Engineer: The target is a MerR family transcriptional regulator from Bacillota.

Target sequence: MTAQYSIGEFAKLTGLSTYTLRYYEKEKLITPARDNHERRFYTEHDIKWVGFLLYLKGTGMSMNEIKQYVKLRAQGDETIPARRELLNQVQARCVAQIEEMKMKM

Starting minibinder: MTVREKVEEIARSLAAALGDDYSIRINIERNKRKRMYLAEITLFNKKGKKLGLLLILIREGDEEDERRMAVKIRNFADAAPFFQ

Predicted complex (target, then binder):
Amino acid sequence: MTAQYSIGEFAKLTGLSTYTLRYYEKEKLITPARDNHERRFYTEHDIKWVGFLLYLKGTGMSMNEIKQYVKLRAQGDETIPARRELLNQVQARCVAQIEEMKMKM
Amino acid sequence: MTVREKVEEIARSLAAALGDDYSIRINIERNKRKRMYLAEITLFNKKGKKLGLLLILIREGDEEDERRMAVKIRNFADAAPFFQ
Repeated sequence: MTAQYSIGEFAKLTGLSTYTLRYYEKEKLITPARDNHERRFYTEHDIKWVGFLLYLKGTGMSMNEIKQYVKLRAQGDETIPARRELLNQVQARCVAQIEEMKMKM
Repeated sequence: MTVREKVEEIARSLAAALGDDYSIRINIERNKRKRMYLAEITLFNKKGKKLGLLLILIREGDEEDERRMAVKIRNFADAAPFFQ
């Protein structure tokens, strides 16, 4: 039986506010399941998924770029090359910025 | 405990979560003049293909930066299956 978390418990586990979680849902970055009383619940898979979203944000991806990645992923394995290209472009920009900082160091 | 030692301890603590399917490589550079560390964590699949790269700048002596570093590394490792 998979553990199920309320939005409040999930916020605590992920370090996000419930406001942020509702915003992520509105932007279709996360799609929590609903229980028999129409209340949101989250799972361990959702914890790891939010961790991935936070990683993407940390790479410097804009919200629009993150939404593009998530949309591509929802379309299935055929988009894996496009997803890799997007990540490579963003990571290359981040690496270039770091290398520039290292040269000034 | 140095930033390098802290990063390596965190990485070892995540070995079970990474299992045989994934591995990480860690490179850490220190800039004494700027009082900063750059941590470079690379994620690979079991075939040796690079899946992801995490870059973290940590200010020396900044306890909040070091705490956030641990969270970032954990999130990165937990996300390994999603890098497809």

Analyst: Every structure and outcome here comes from computed predictions, with no measured affinities behind them.

Engineer: Binder F82, in helix 2, rests against target H45, K48, W49, F52 and R73, and its backbone hydrogen-bonds to Y69 and R73. Is F82L a predicted improvement over the starting design, our reference?

Analyst: No, it's a large step backward. Leucine keeps target W49, F52 and R73 but loses H45, K48 and the bond to Y69. It is probably too small to fill the space the ring occupies.

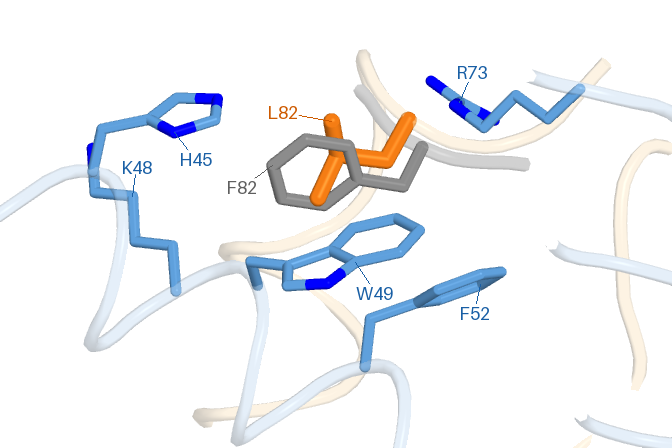
F82L beside target H45, K48, W49, F52 and R73, with the old side chain gray, the new one orange and target residues blue. Throughout, dashed lines are the polar contacts of just the one model drawn; a bond that most other predictions lack is treated as absent in the text.

Engineer: Binder L38 touches target I98 and K102, and the binder's Q84 backbone bonds to target R73 and R83. Does L38N+F82L+Q84E weaken or strengthen predicted binding?

Analyst: It weakens it greatly. No reliable bound arrangement emerges, so the new contacts are unknown. F82L is damaging alone and may account for much of the loss.

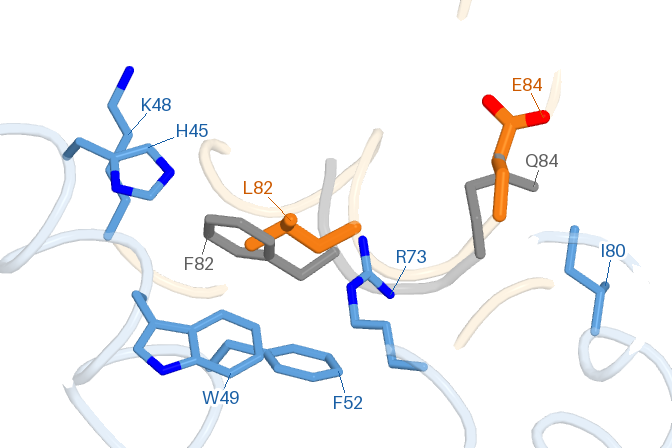
F82L and Q84E near target W49, F52, R73 and I80.

Engineer: The binder's L53 backbone bonds to target Y55, while binder F83 lies against target F52 and Y55. Is L53F+F82Y+F83Y favourable or unfavourable in the predictions?

Analyst: Strongly unfavourable, and the binder's placement is uncertain. The added hydroxyls may be costly to bury, but no swap can be singled out.

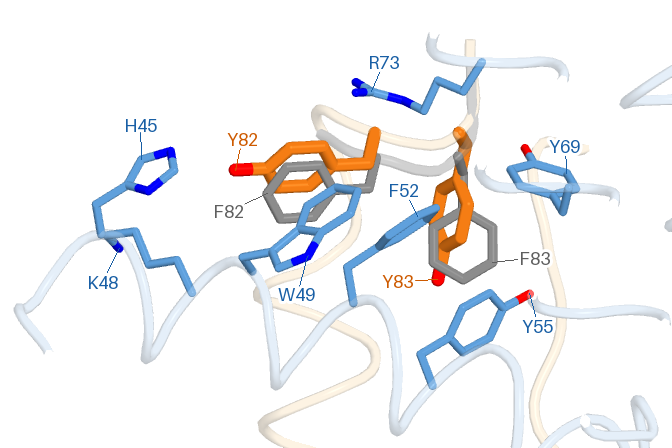
F82Y and F83Y among target W49, F52, Y55 and Y69.

Engineer: Binder F83 also bonds through its backbone to target R84. Is F83W expected to make the binder stickier?

Analyst: No, far less sticky. Tryptophan keeps target F52 and Y55 and reaches L87, but the R84 bond goes, as does the one from binder Q84 to target R73. The larger ring may displace the binder's tail.

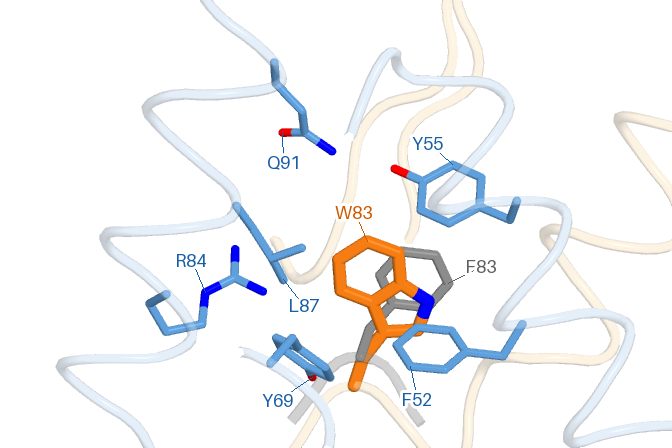
F83W beside target F52, Y55, R84 and L87.

Engineer: L38M+L53T+F82V changes binder residues facing target I98, Y55 and W49, respectively. Is it a predicted improvement over the reference?

Analyst: No, it's a long step backward, with no dependable complex to inspect. Valine plausibly underfills the space at binder position 82, though the other swaps may contribute.

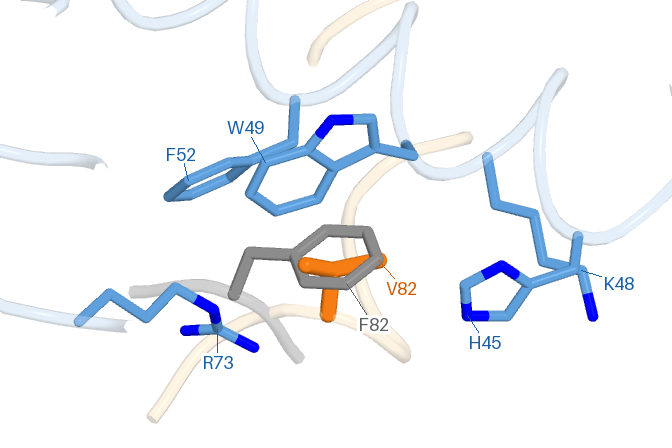
F82V beside target H45, K48, W49, F52 and R73.

Engineer: Binder L55, in strand 3, contacts target C94, V95 and I98. Does L55P weaken or strengthen modelled binding?

Analyst: It strengthens it, and this design becomes the reference. Proline keeps target C94 and I98 and trades V95 for M101. Binder L38 shifts from target I98 to M101 and M105, and binder E40 meets target I98. Proline often disrupts strands, but here its compact ring may let the sheet settle better against the target helix.

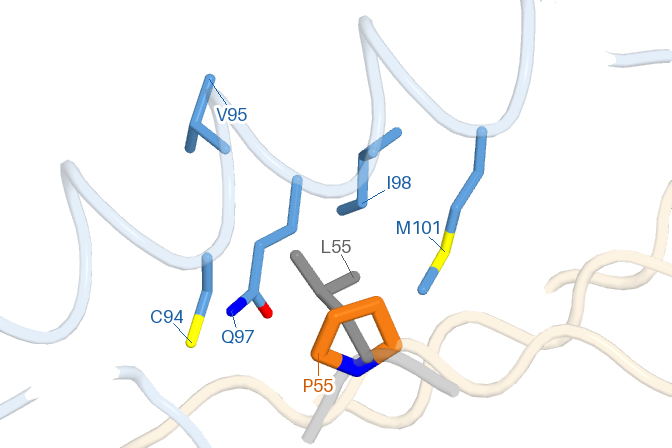
L55P against target C94, V95, I98 and M101.

Engineer: Binder A79, in helix 2, sits against target F52. Is A79G favourable or unfavourable for predicted binding?

Analyst: Favourable, so the reference now carries L55P+A79G. Glycine only grazes target F52, and binder N75 settles against target G51, although backbone bonds to target R84 are lost. Removing the methyl may let the helix approach more closely, outweighing glycine's usual cost to helix stability.

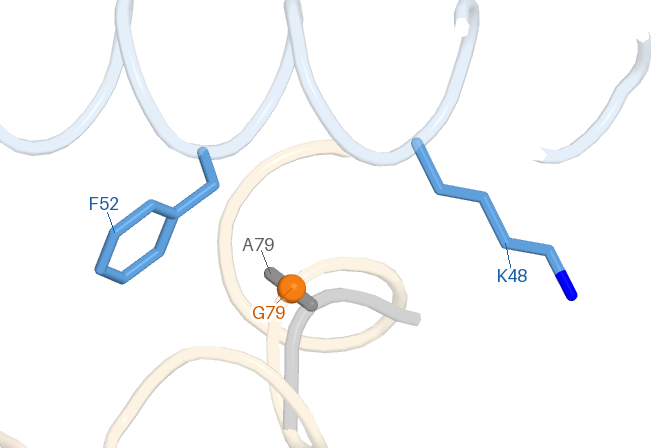
A79G near target K48 and F52.

Engineer: Binder L53 now touches target C94 and I98, binder D78 touches target K48, and binder F83 meets target F52, Y55 and L87. Is L53I+D78N+F83L predicted to be stickier?

Analyst: No, about equally sticky, so the reference stays. Binder I53 and N78 keep the old contacts. Binder L83 holds target F52 and Y55 but loses L87, and binder Q84 loses its backbone bonds. Leucine seems an adequate hydrophobic substitute at 83, at least in this combination.

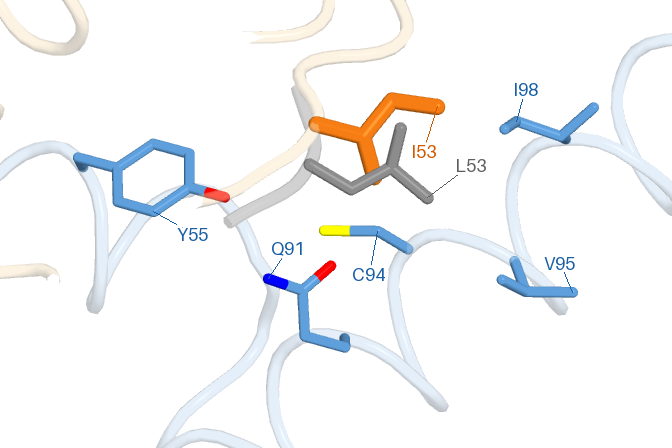
L53I beside target Y55, Q91, C94 and I98.

Engineer: Binder R30 brushes target M105, binder E40 lies on target I98, and binder A77 has no consistent target contact. Is R30H+E40V+A77V a predicted improvement?

Analyst: Yes, an improvement, and all three swaps join the reference. Their own contacts stay much the same, but binder E29 regains a salt bridge to target K102, and the binder's L51 and F83 backbones bond to target R84 again. Valine plausibly suits the nonpolar target I98 better than glutamate does, but the credit belongs to the swaps as a group.

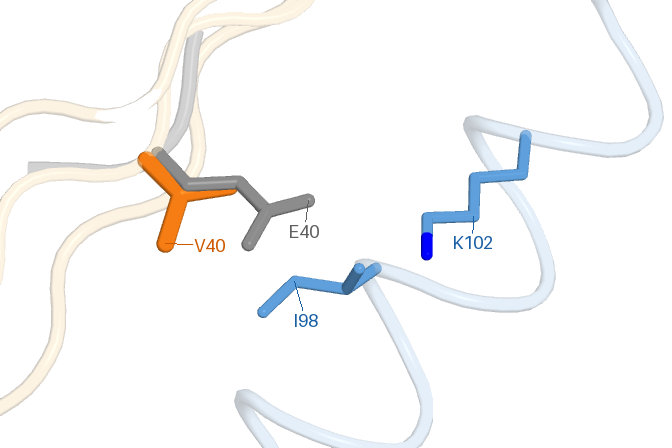
E40V near target I98 and K102.

Engineer: Binder L53 still lies against target C94 and I98, its backbone bonded to Y55. Does L53I alone weaken or strengthen predicted binding?

Analyst: Neither; it's steady, and the swap is left out. Isoleucine keeps those contacts and adds target Q91, while the binder's L51 backbone switches from target R84 to Q91. A similarly sized hydrophobic side chain apparently does the same job.

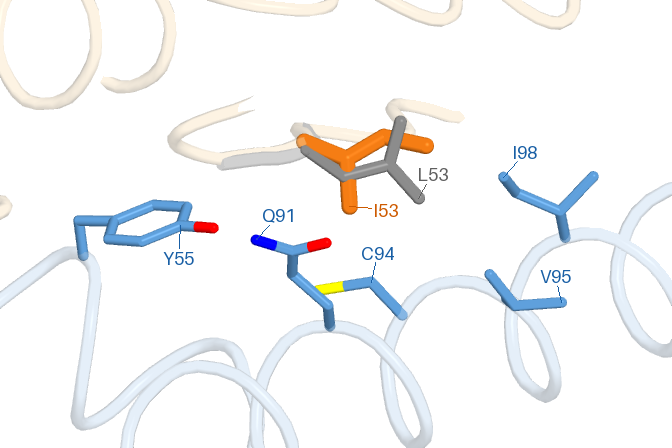
L53I among target Y55, Q91, C94, V95 and I98.

Engineer: Binder D78, in helix 2, leans on target K48. Is D78N favourable or unfavourable for modelled binding?

Analyst: Neither; it looks neutral, and D78 stays. Asparagine touches the same lysine, suggesting that the negative charge contributes little here.

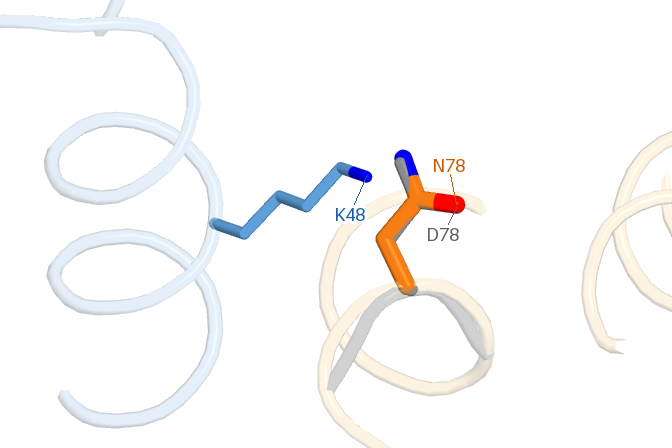
D78N beside target K48.

Engineer: Binder P81 only skims target R73. Is P81E expected to make the binder stickier?

Analyst: No, about equally sticky, so P81 remains. Glutamate just brushes target H45 and R73 without forming a salt bridge, probably because it sits at the fringe of the interface.

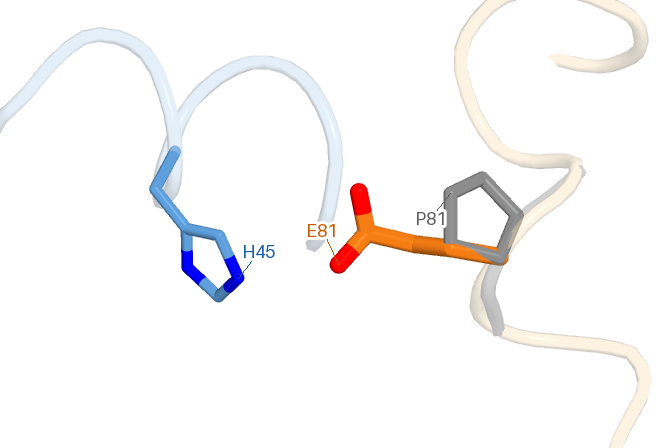
P81E near target H45.

Engineer: Binder I56 grazes target M101, binder L57 covers target M101, K104 and M105, and binder N75 meets target G51. Is I56Y+L57I+N75L a predicted improvement?

Analyst: No, it's a major step backward. Binder Y56 makes no lasting contact, and binder L75 still meets target G51. Binder I57 keeps only target M101. Lost coverage at the end of the target helix is a plausible cause, though the swaps are not separated.

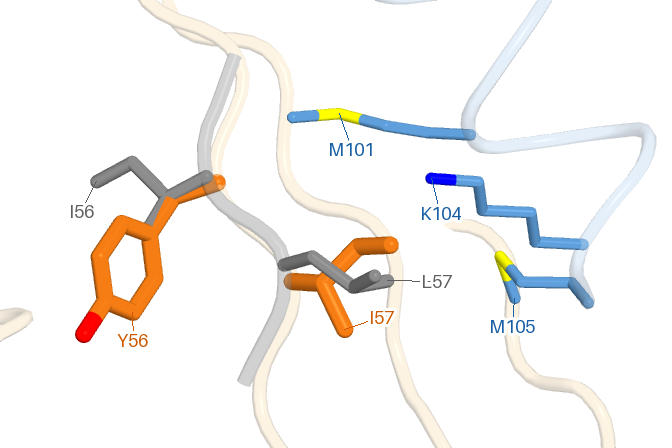
L57I and I56Y near target M101, K104 and M105.

Engineer: With binder N75 resting on target G51, does N75R weaken or strengthen computed binding?

Analyst: Neither; it holds steady, and N75 stays. Arginine keeps target G51, reaches L54 and hydrogen-bonds to the backbone of T14. The cost of immobilising a long, flexible side chain may offset those gains.

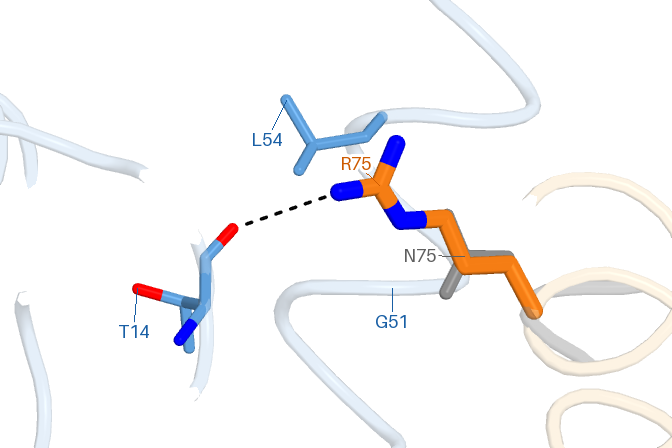
N75R beside target T14, G51 and L54.

Engineer: Binder K34 bonds to the target's K104 backbone and touches M105. Binder L54 lies on target Y55, and binder L57 spans target M101, K104 and M105. Is K34E+L54R+L57V favourable or unfavourable in the predictions?

Analyst: Very unfavourable. Binder E34 loses both interactions, merely skimming target K104, and binder V57 reaches only target M101. Binder R54 keeps target Y55 and adds T59. A looser hold on the target's C-terminal end may again matter, although the new charges could also hurt.

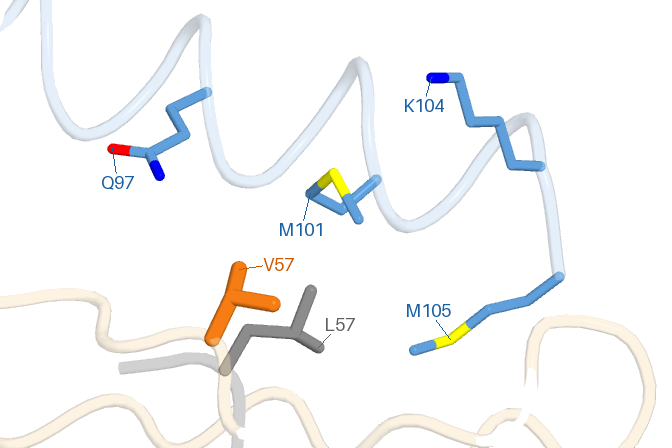
L57V near target Q97, M101, K104 and M105.

Engineer: Binder L38 contacts target M101, K102 and M105, binder L53 contacts target C94 and I98, and binder G79 hardly meets target F52. Is L38F+L53W+G79L predicted to be stickier?

Analyst: No, much less sticky. Binder W53 adds target Q91 and V95, and binder L79 presses on target G51, F52 and Y55, but binder F38 retains only target K102. Binder K34 also loses its hydrogen bond. Together, the bulkier side chains may prop the surfaces apart despite their new local contacts.

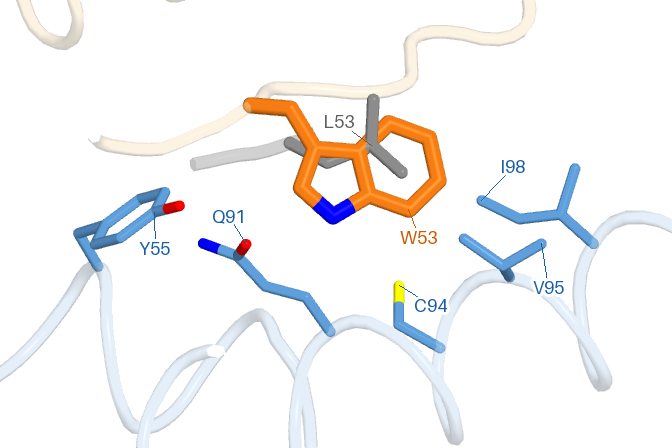
L53W among target Y55, Q91, C94, V95 and I98.

Engineer: Binder F83 nestles against target F52, Y55 and L87, its backbone bonded to R84. Is F83V a predicted improvement?

Analyst: No, it's a big step backward. Valine makes only glancing contact with target F52, Y69 and L87, and the R84 bond disappears. It is probably too short for a site that phenylalanine, and apparently leucine, can fill.

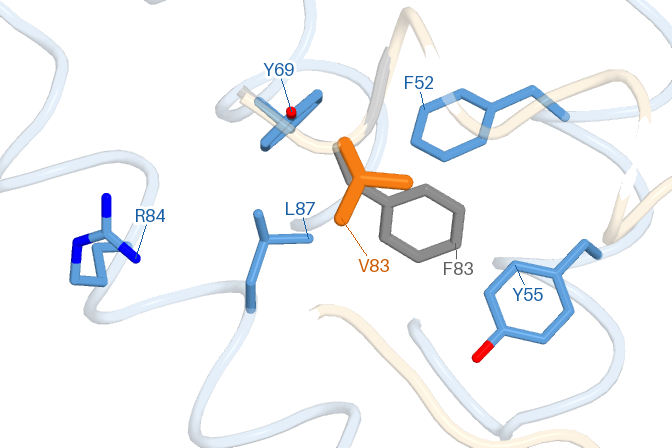
F83V beside target F52, Y55, Y69, R84 and L87.

Engineer: In strand 3, binder G52 has no stable target contact, while binder L53 and P55 share target C94 and I98, the proline also reaching M101. Does G52A+L53I+P55L weaken or strengthen modelled binding?

Analyst: It weakens it sharply. Binder A52 brushes target Y55 and Q91, binder I53 trades target I98 for Q91, and binder L55 trades target C94 for Q97. Binder K34 and L57 both lose target M105. Since L53I alone is neutral and L55P helps, losing proline is a likely cause, though G52A may share the blame.

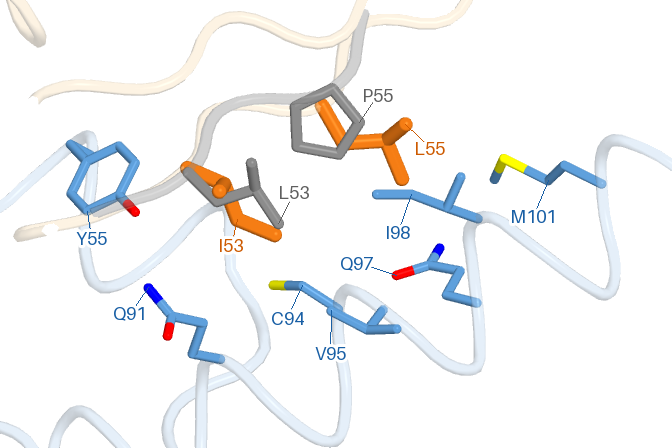
L53I and P55L along target Q91, C94, Q97, I98 and M101.

Engineer: Binder K34, in a loop, bonds to the target's K104 backbone and rests on M105. Is K34R expected to make the binder stickier?

Analyst: No, about equally sticky, and K34 stays. Arginine makes the same contacts, so either long, positive side chain seems to serve.

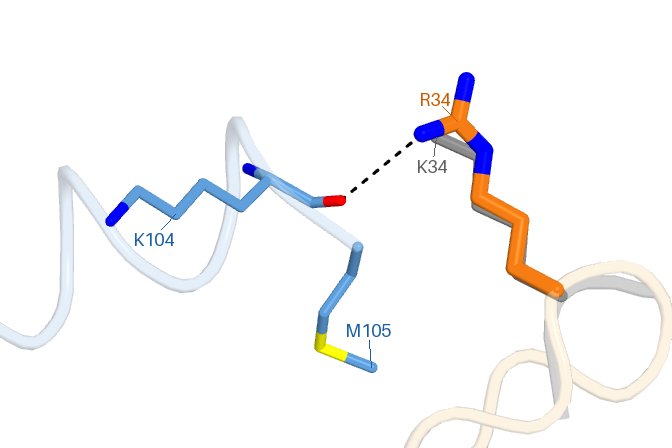
K34R beside target K104 and M105.

Engineer: Which design is best overall?

Analyst: The one carrying R30H+E40V+L55P+A77V+A79G. It is predicted to bind far better than the start, with a confidently modelled interface.

Its sequence: MTVREKVEEIARSLAAALGDDYSIRINIEHNKRKRMYLAVITLFNKKGKKLGLLPILIREGDEEDERRMAVKIRNFVDGAPFFQ

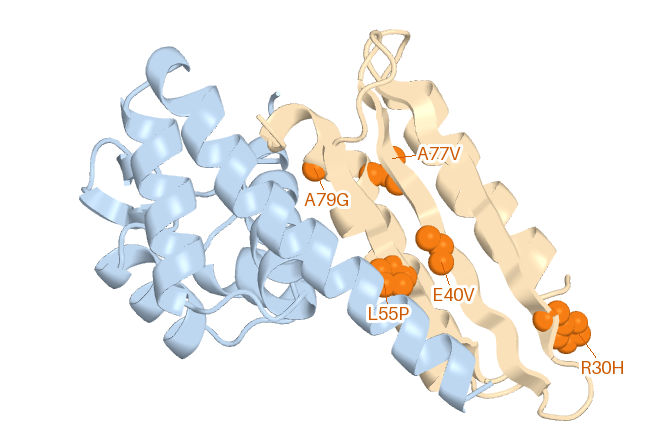
The final complex, with the target pale blue, the binder pale orange and side chains that differ from the start as orange spheres.

Engineer: What does this target want from a binder?

Analyst: The predictions favour closely fitting hydrophobic side chains in two regions. In one, binder F82 sits against target H45, K48, W49 and F52, and binder F83 against target F52, Y55 and L87. Binder L54 and F76 also cover target Y55, while the backbone of binder residues 82 to 84 bonds to target Y69, R73, R83 and R84. Phenylalanine is preferred at 82, phenylalanine or perhaps leucine at 83, and glycine at 79.

In the other, binder L38, V40, L53, P55 and L57 line the target from C94 to M105, with proline preferred over leucine at 55 and either leucine or isoleucine at 53. Binder E29 pairs with target K102, and lysine or arginine at binder position 34 reaches the target's K104 backbone.

The predictions argue against leucine at binder position 82 and tryptophan or valine at 83. Combinations that put a β-branched residue at 57, or enlarge 38, 53 and 79 together, also fare poorly. Single charge changes at 75, 78 and 81 are tolerated but bring no predicted gain.